# Fitting a nanobody to a PAS domain S-box protein

The site on this PAS domain S-box protein posed a mixed chemical problem. Its helices and loops exposed aromatic and aliphatic side chains among charged ones, so a binder had to cover greasy surface while leaving each charge either a partner or access to water.

Target sequence: MVSNIGQARIKKRELLEVFIKEFTKNNNSLLESQDSIFVIEFNGYLIFLNQTCTSLSGYTAEEAQTLSFLKLVSLDDIDKVYNHFLKTVEGNIQCFDCEIINKNGQRIEIHITKTPIIVDGEFVGVLAKANNQSKR

Starting nanobody: QVQLQESGGGLVQAGGSLRLSCAASGTIFEPVFMGWYRQAPGKEREFVATIDDEGDTYYADSVKGRFTISRDNAKNTVYLQMNSLKPEDTAVYYCAVLEGVPYARVYWGQGTQVTVSS

A model of the two together, with the target as the first chain:
């Protein structure tokens, strides 16, 4: 039995999947760039990662289905990153620096821009672009 | 609309324990994050802990190892078990809930006082 809550969640997920499909179709050069591109679902979980992001983070697209974005964040930066996520949910673009820890345990400094994905007036997810400051 | 009701605050001696509860009433479709912030007099409100809808937990460094967050989805309730309390934990504790559907909204409780005497 699917509740009204379950149907609202399914609809929101479908709107996000349509966005990702159109985004990937129309942004090939950005997706092949040296920037990590990823999408955070409305519940905080990773749903899309480009090749640069999988290489930097060490997680495959399949592994990402079990990851909240906060799992990659160093303990010292959890509060900063979570507060920026809440502001992004409220519709505000957020730019900040933080430290992530990749699958191999390496600490990586990133500069990240989080942009709310709004479809039909509803927040459905976050589009994120991150660059590795350690390569600069 | 959505009302958040904190309980469980009070006065406790250093080294003691308290358990905070925050129950959501009204229509909440599916809380994504449920969490706690605190504010001491003269200070900015600071993050304490949050728990997501899959049960993963995240803590501020200052409380890690002493505080445990949990949730009961059937009751739309989040808990904060506070052990090994220090005078520095004295603050008003606020419940915060991110609802993901139908609208992404952050809701705040009214706060409950926790006072830890030395």
């Amino acid at each position: 039995m699917v509740s009204n809550i379950g149907q609202a969640r399914i609809k929101k997920r479908e709107l996000l999947e349509v966005f990702i499909k159109e985004f990937t179709k129309n942004n090939n050069s950005l997706l092949e760039s040296q920037d990590s591109i990823f999408v955070i679902e409305f519940n905080g979980y990773l749903i899309f990662l480009n090749q640069t992001c999988t290489s930097l983070s060490g997680y495959t697209a399949e592994e990402a289905q079990t990851l909240s974005f906060l799992k990659l964040v160093s303990l010292d930066d959890i509060d900063k990153v979570y507060n920026h996520f809440l502001k992004t949910v409220e519709g505000n673009i957020q730019c900040f620096d933080c430290e992530i820890i990749n699958k191999n345990g390496q600490r990586i400094e990133i500069h990240i821009t989080k942009t709310p994905i709004i479809v039909d007036g509803e927040f459905v997810g976050v589009l994120a672009k991150a660059n590795n400051q350690s390569k600069r | 609309q959505v009302q958040l009701q904190e309980s469980g605050g009070g006065l406790v001696q250093a080294g003691g324990s308290l358990r905070l509860s925050c129950a959501a009433s009204g229509t909440i479709f599916e809380p994504v994050f449920m969490g706690w912030y605190r504010q001491a007099p003269g200070k900015e409100r600071e993050f304490v802990a949050t728990i997501d809808d899959e049960g993963d937990t995240y803590y501020a460094d200052s409380v890690k190892g002493r505080f445990t967050i949990s949730r009961d989805n059937a009751k739309n309730t989040v808990y904060l078990q506070m052990n090994s309390l220090k005078p520095e934990d004295t603050a008003v504790y606020y419940c915060a809930v991110l609802e993901g559907v139908p609208y992404a909204r952050v809701y705040w409780g009214q706060g409950t006082q926790v006072t830890v005497s030395s």

All structures and outcomes were computed, with no experimental confirmation. Numbering is sequential along each chain and follows no antibody scheme. Substitutions were always in the binder, and "the parent" means the best design at that point.

## 1. F29V

F29, in CDR1, rested against target I5. After F29V, the binder was predicted to hold on about as tightly as the parent, which was retained. Valine still reached I5, suggesting that this contact needed no ring.

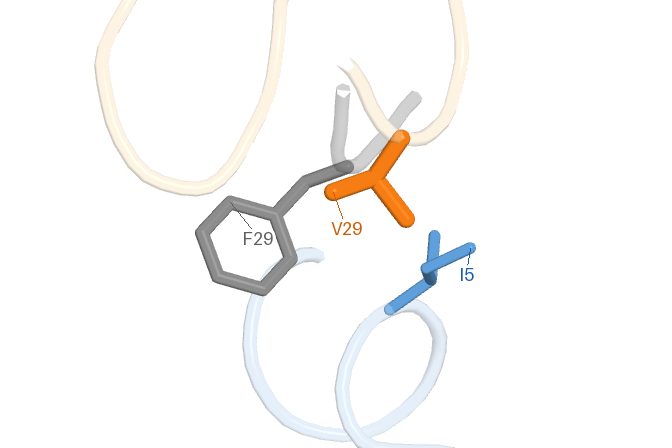
F29V beside target I5, with the old side chain gray, the new one orange and target residues blue. These views use one predicted model apiece and draw its polar contacts as dashes; some don't hold up in repeat predictions, and the text doesn't count them.

## 2. T50R+Y103P

T50 in CDR2 hydrogen-bonded to target Y82, while Y103 in CDR3 touched target E122. Against the parent, T50R+Y103P lost heavily on predicted binding. No reliable pose emerged. Arginine may have crowded Y82, or proline may have distorted CDR3.

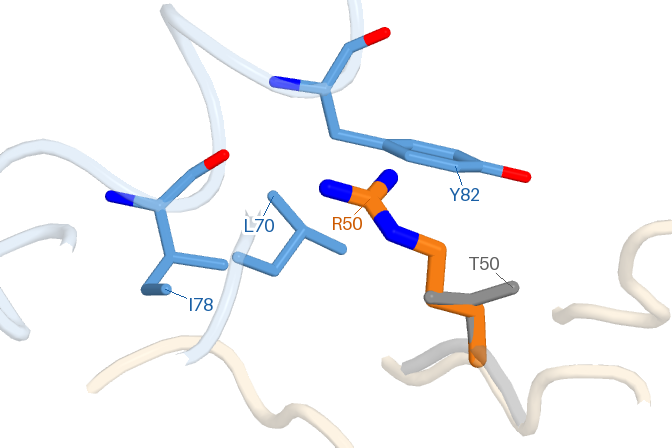
T50R overlaid on the parent's pose, near target L70, I78 and Y82.

## 3. F33V

F33 in CDR1 nestled among target L70, Y82 and F85. According to the prediction, F33V made the binder far worse at holding the target. The mutant could not be placed convincingly, probably because valine was too short to fill this hydrophobic cluster.

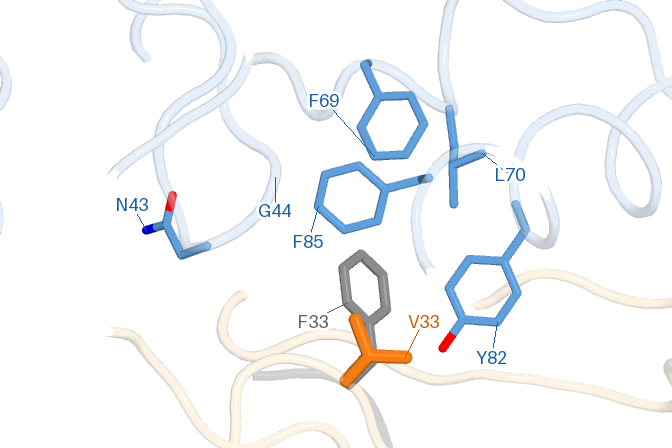
F33V overlaid on the parent's pose, among target L70, Y82 and F85.

## 4. F29I+Y58F

F29 touched target I5, and Y58 in CDR2 lay against target L70 and I78. After F29I+Y58F, the modelled binder held on more tightly and became the parent. I29 kept its contact, while F58 added target K71. Shedding a hydroxyl plausibly suited these nonpolar surroundings, although this mutant alone could not assign the credit.

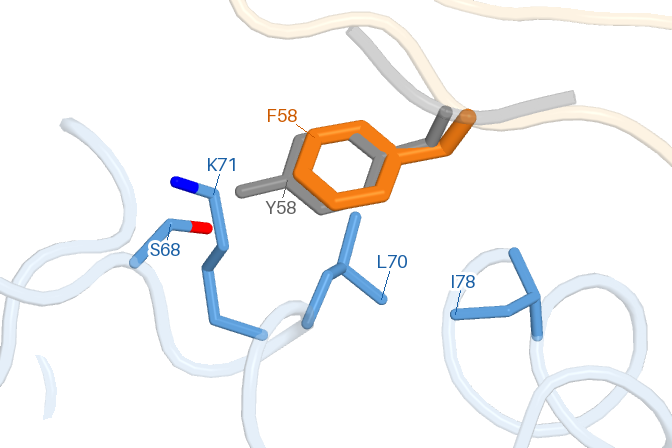
Y58F beside target S68, L70, K71 and I78.

## 5. L98F

L98 in CDR3 leaned on target V89. L98F lost to the parent by a wide margin on computed binding. The ring reached target F85, but binder F33 lost that contact, T50 its hydrogen bond to target Y82, and D53 its salt bridge to target R9. Despite new contacts elsewhere, the bulk apparently shifted the interface unfavorably.

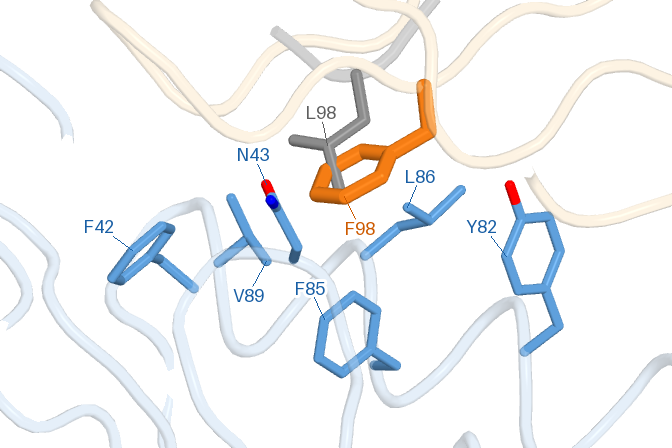
L98F near target Y82, F85, L86 and V89.

## 6. F58Q+V101I

F58 covered target L70, K71 and I78, and V101 in CDR3 met target A8 and K12. In the prediction, F58Q+V101I left the binder much worse at holding the target. Its pose was uncertain. Polar glutamine on a greasy patch or crowding by isoleucine could each have been responsible.

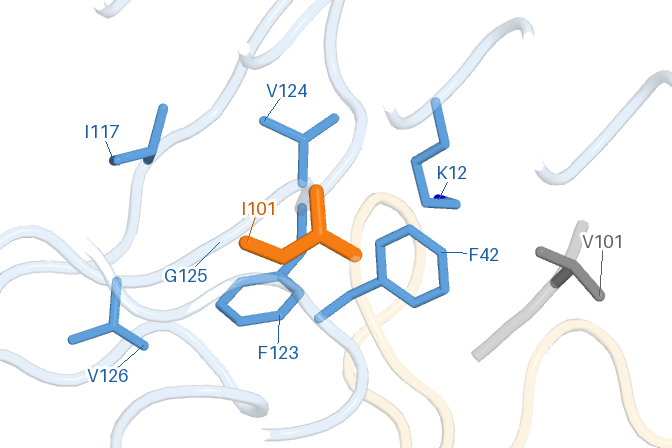
V101I overlaid on the parent's pose, near target K12, F42 and F123.

## 7. E30D

E30 in CDR1 touched target I5 and R9, forming a salt bridge with the arginine. After E30D, the binder was expected to hold on more tightly, and the substitution was carried forward. Aspartate kept the bridge and the I5 contact, while binder V106 gained target L86. The shorter acid may have paired with R9 at less cost in flexibility.

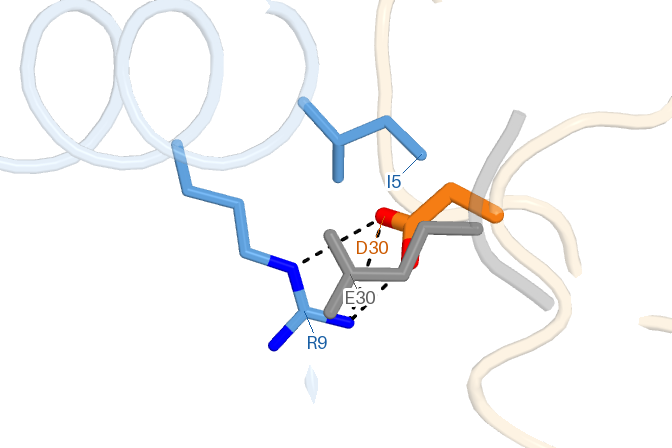
E30D beside target I5 and R9.

## 8. D52A+F58Y

D52 in CDR2 grazed target Y45 and S68, while F58 lay across target L70, K71 and I78. Against the parent, D52A+F58Y lost on predicted binding. Alanine made no lasting contact. Tyrosine hydrogen-bonded to S68 but left K71, and binder K64 lost target L75. The new bond apparently did not repay the combined losses.

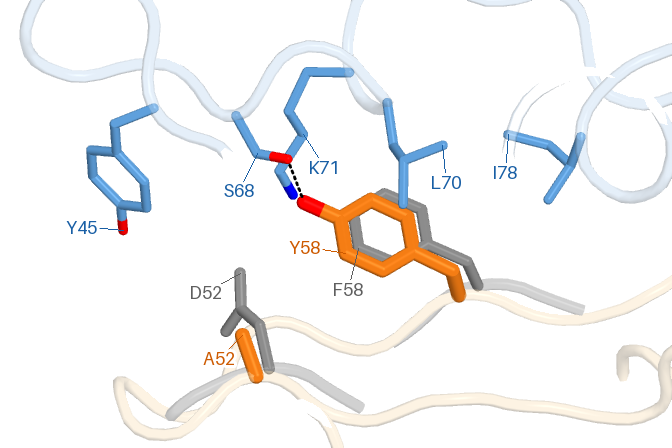
D52A+F58Y near target Y45, S68, L70, K71 and I78.

## 9. A104P

A104 in CDR3 sat against target F123. By the prediction, A104P made the binder far worse at holding on. Proline kept F123 and added target V89, but binder Y103 lost target E122. So large a penalty may have reflected backbone strain more than that modest exchange of contacts.

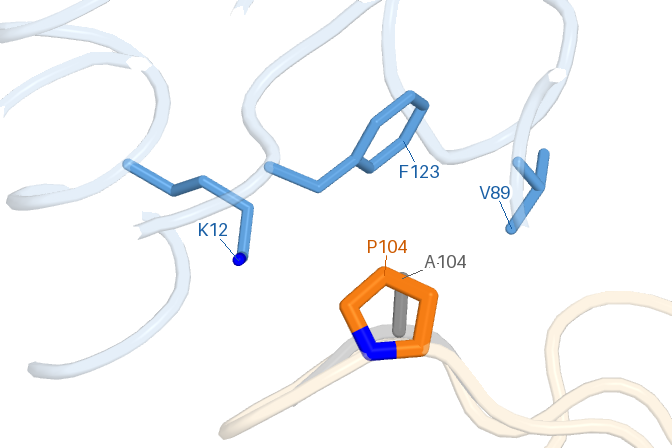
A104P near target K12, V89 and F123.

## 10. I29F

I29 contacted target I5. After the reversion I29F, the predicted grip was about as tight as the parent's, and isoleucine stayed. Phenylalanine only brushed I5. The tie implied that position 29 had contributed little to the gain in mutant 4.

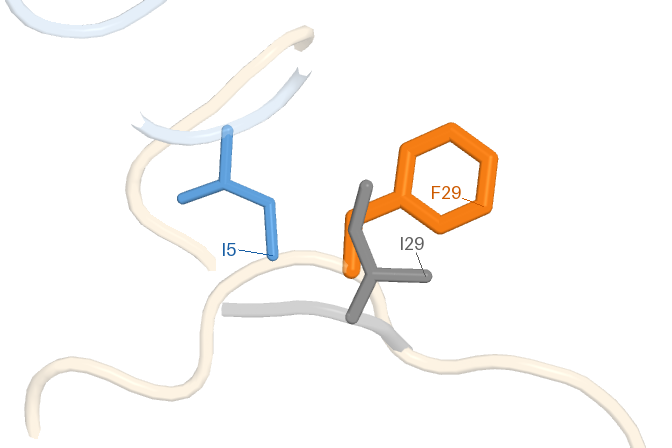
I29F beside target I5.

## 11. F58Y

F58 spanned target L70, K71 and I78. On its own, F58Y lost to the parent on computed binding. Tyrosine touched the same residues, so the cost may have come from partly burying its hydroxyl. This pointed to Y58F as the useful half of mutant 4.

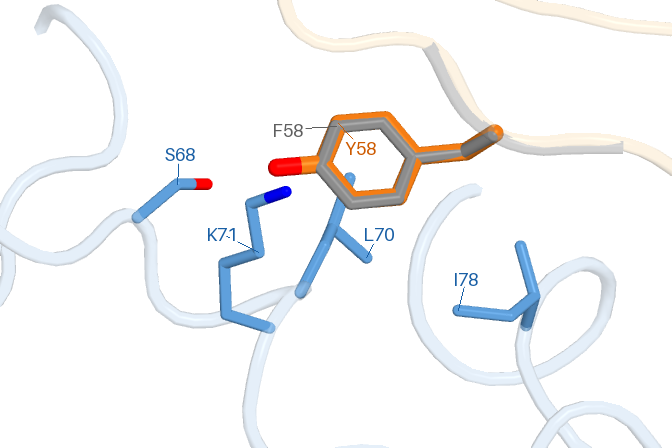
F58Y beside target S68, L70, K71 and I78.

## 12. I28T

I28 in CDR1 had no consistent partner on the target. According to the prediction, I28T made the binder better at holding the target, and this mutant became the parent. Threonine reached target I5, while binder V101 lost target F42. A smaller, more polar residue may have let CDR1 settle differently, though the contacts gave no clear explanation.

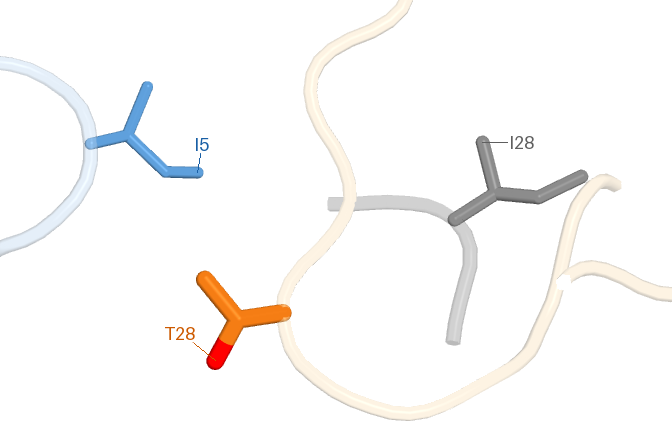
I28T beside target I5, with the previous binder overlaid on the new pose.

## 13. L98P

In this parent, L98 touched target F85, L86 and V89. After L98P, the modelled binder held on more loosely. Proline no longer reached V89, and binder D30 traded its salt bridge with target R9 for a backbone hydrogen bond. As with phenylalanine, departing from leucine's shape seemed to disturb distant contacts.

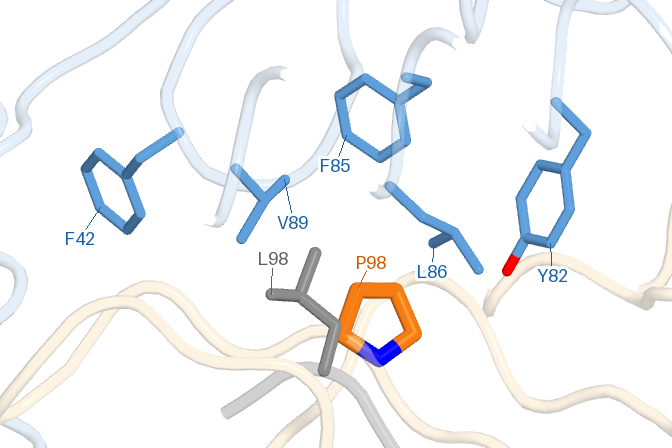
L98P near target F85, L86 and V89.

## 14. F33T+P102R

F33 contacted target G44, L70, Y82 and F85, whereas P102 in CDR3 skimmed target K12 and E122. Against the parent, F33T+P102R lost badly on predicted binding. No dependable pose was found. Removing the ring echoed F33V, but an arginine near positively charged K12 could also have hurt.

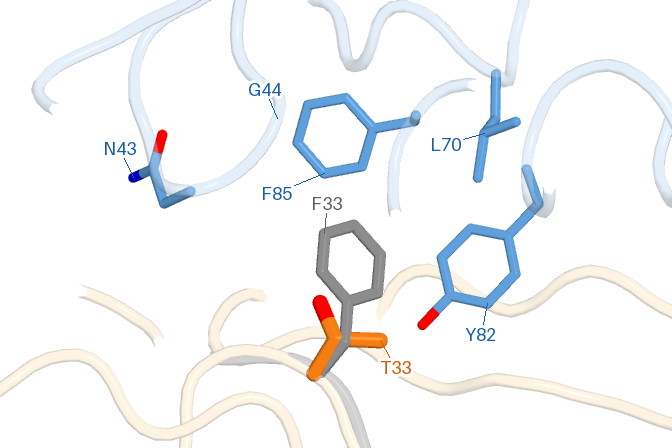
F33T overlaid on the parent's pose, among target G44, L70, Y82 and F85.

## 15. D30W

D30 touched target I5 and paired with target R9. D30W was predicted to make the binder worse at holding the target. Tryptophan spread over target I5, R9 and F42, while binder V101 lost I5 and R9. The added surface apparently could not make up for those contacts and the salt bridge.

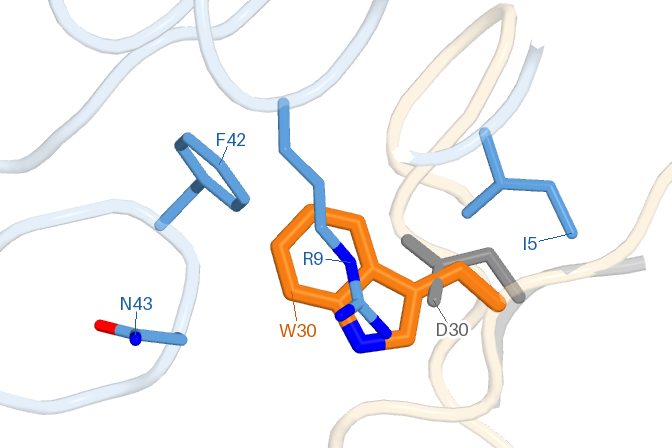
D30W near target I5, R9 and F42.

## 16. D53T+F58L

D53 in CDR2 formed a salt bridge with target R9, and F58 covered target L70, K71 and I78. After D53T+F58L, the computed grip was far looser than the parent's. With no trustworthy pose and both residues changed, the likely costs of losing the charge and the ring could not be separated.

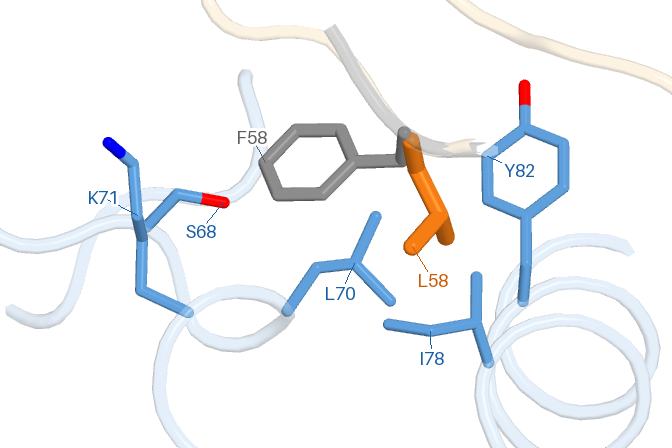
F58L overlaid on the parent's pose, near target L70, K71 and I78.

## 17. D30E+V101G

D30 engaged target I5 and R9, while V101 lay along target I5, A8, R9 and K12. D30E+V101G fell far behind the parent on predicted binding. Glutamate scarcely reached its partners, glycine offered only a backbone hydrogen bond to K12, and binder T28 lost I5. The reversion undid an earlier gain, and removing valine probably uncovered the helix further.

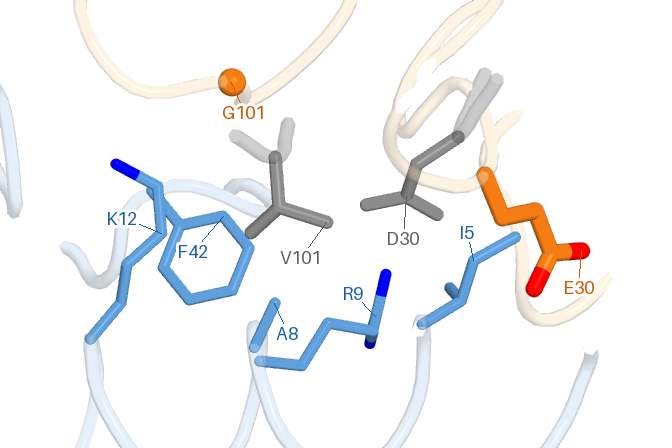
D30E+V101G near target I5, A8, R9 and K12.

## 18. D52Y

D52 made only glancing contact with target Y45 and S68. According to the prediction, D52Y made the binder far worse at holding the target. Tyrosine pressed against target G44, Y45 and S68 and hydrogen-bonded to the serine. However, binder F33 lost target L70, and binder D56 its salt bridge to target K71, suggesting that the ring displaced more valuable interactions.

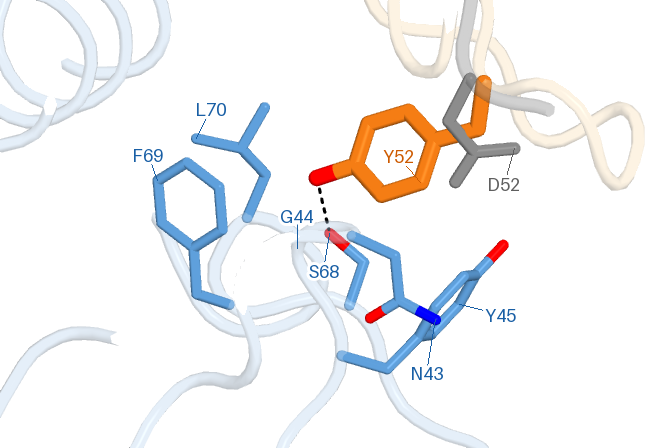
D52Y near target G44, Y45, S68 and L70.

## What the target wanted

The best design carried I28T+F29I+E30D+Y58F and was predicted to bind far better than the starting nanobody, with a confidently modelled interface.

Final sequence: QVQLQESGGGLVQAGGSLRLSCAASGTTIDPVFMGWYRQAPGKEREFVATIDDEGDTFYADSVKGRFTISRDNAKNTVYLQMNSLKPEDTAVYYCAVLEGVPYARVYWGQGTQVTVSS

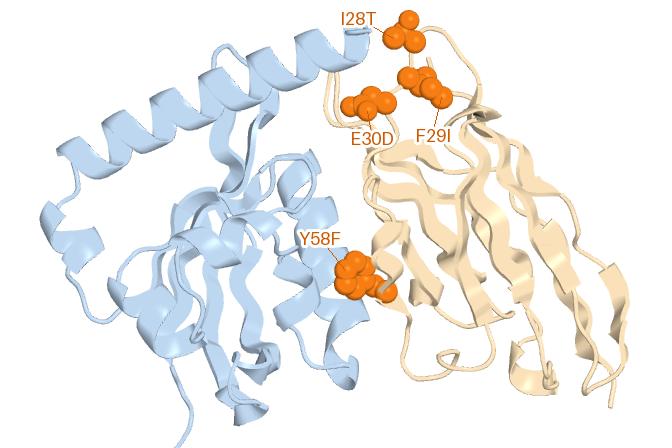
The final complex, with the target pale blue, the binder pale orange and the side chains of I28T+F29I+E30D+Y58F as orange spheres.

The predictions favored closely fitted hydrophobic side chains: phenylalanine at binder position 33 against target L70, Y82 and F85, phenylalanine over tyrosine at 58 against target L70, K71 and I78, and leucine at 98 against target F85, L86 and V89. Near target I5 and R9, they preferred threonine at 28 and a short acid at 30, while 29 accepted each hydrophobic residue tried.

Binder T50, D53 and V101 also made contacts that looked worth preserving, although each was changed only alongside another residue. The salt bridge from binder D56 and the framework contacts of Y37 and F47 around target Y82 went untested.

The predictions disfavored shrinking binder position 33, putting proline at 98 or 104, and adding aromatic bulk at 30, 52 or 98. Each of those larger rings made new contacts, but at the expense of existing ones.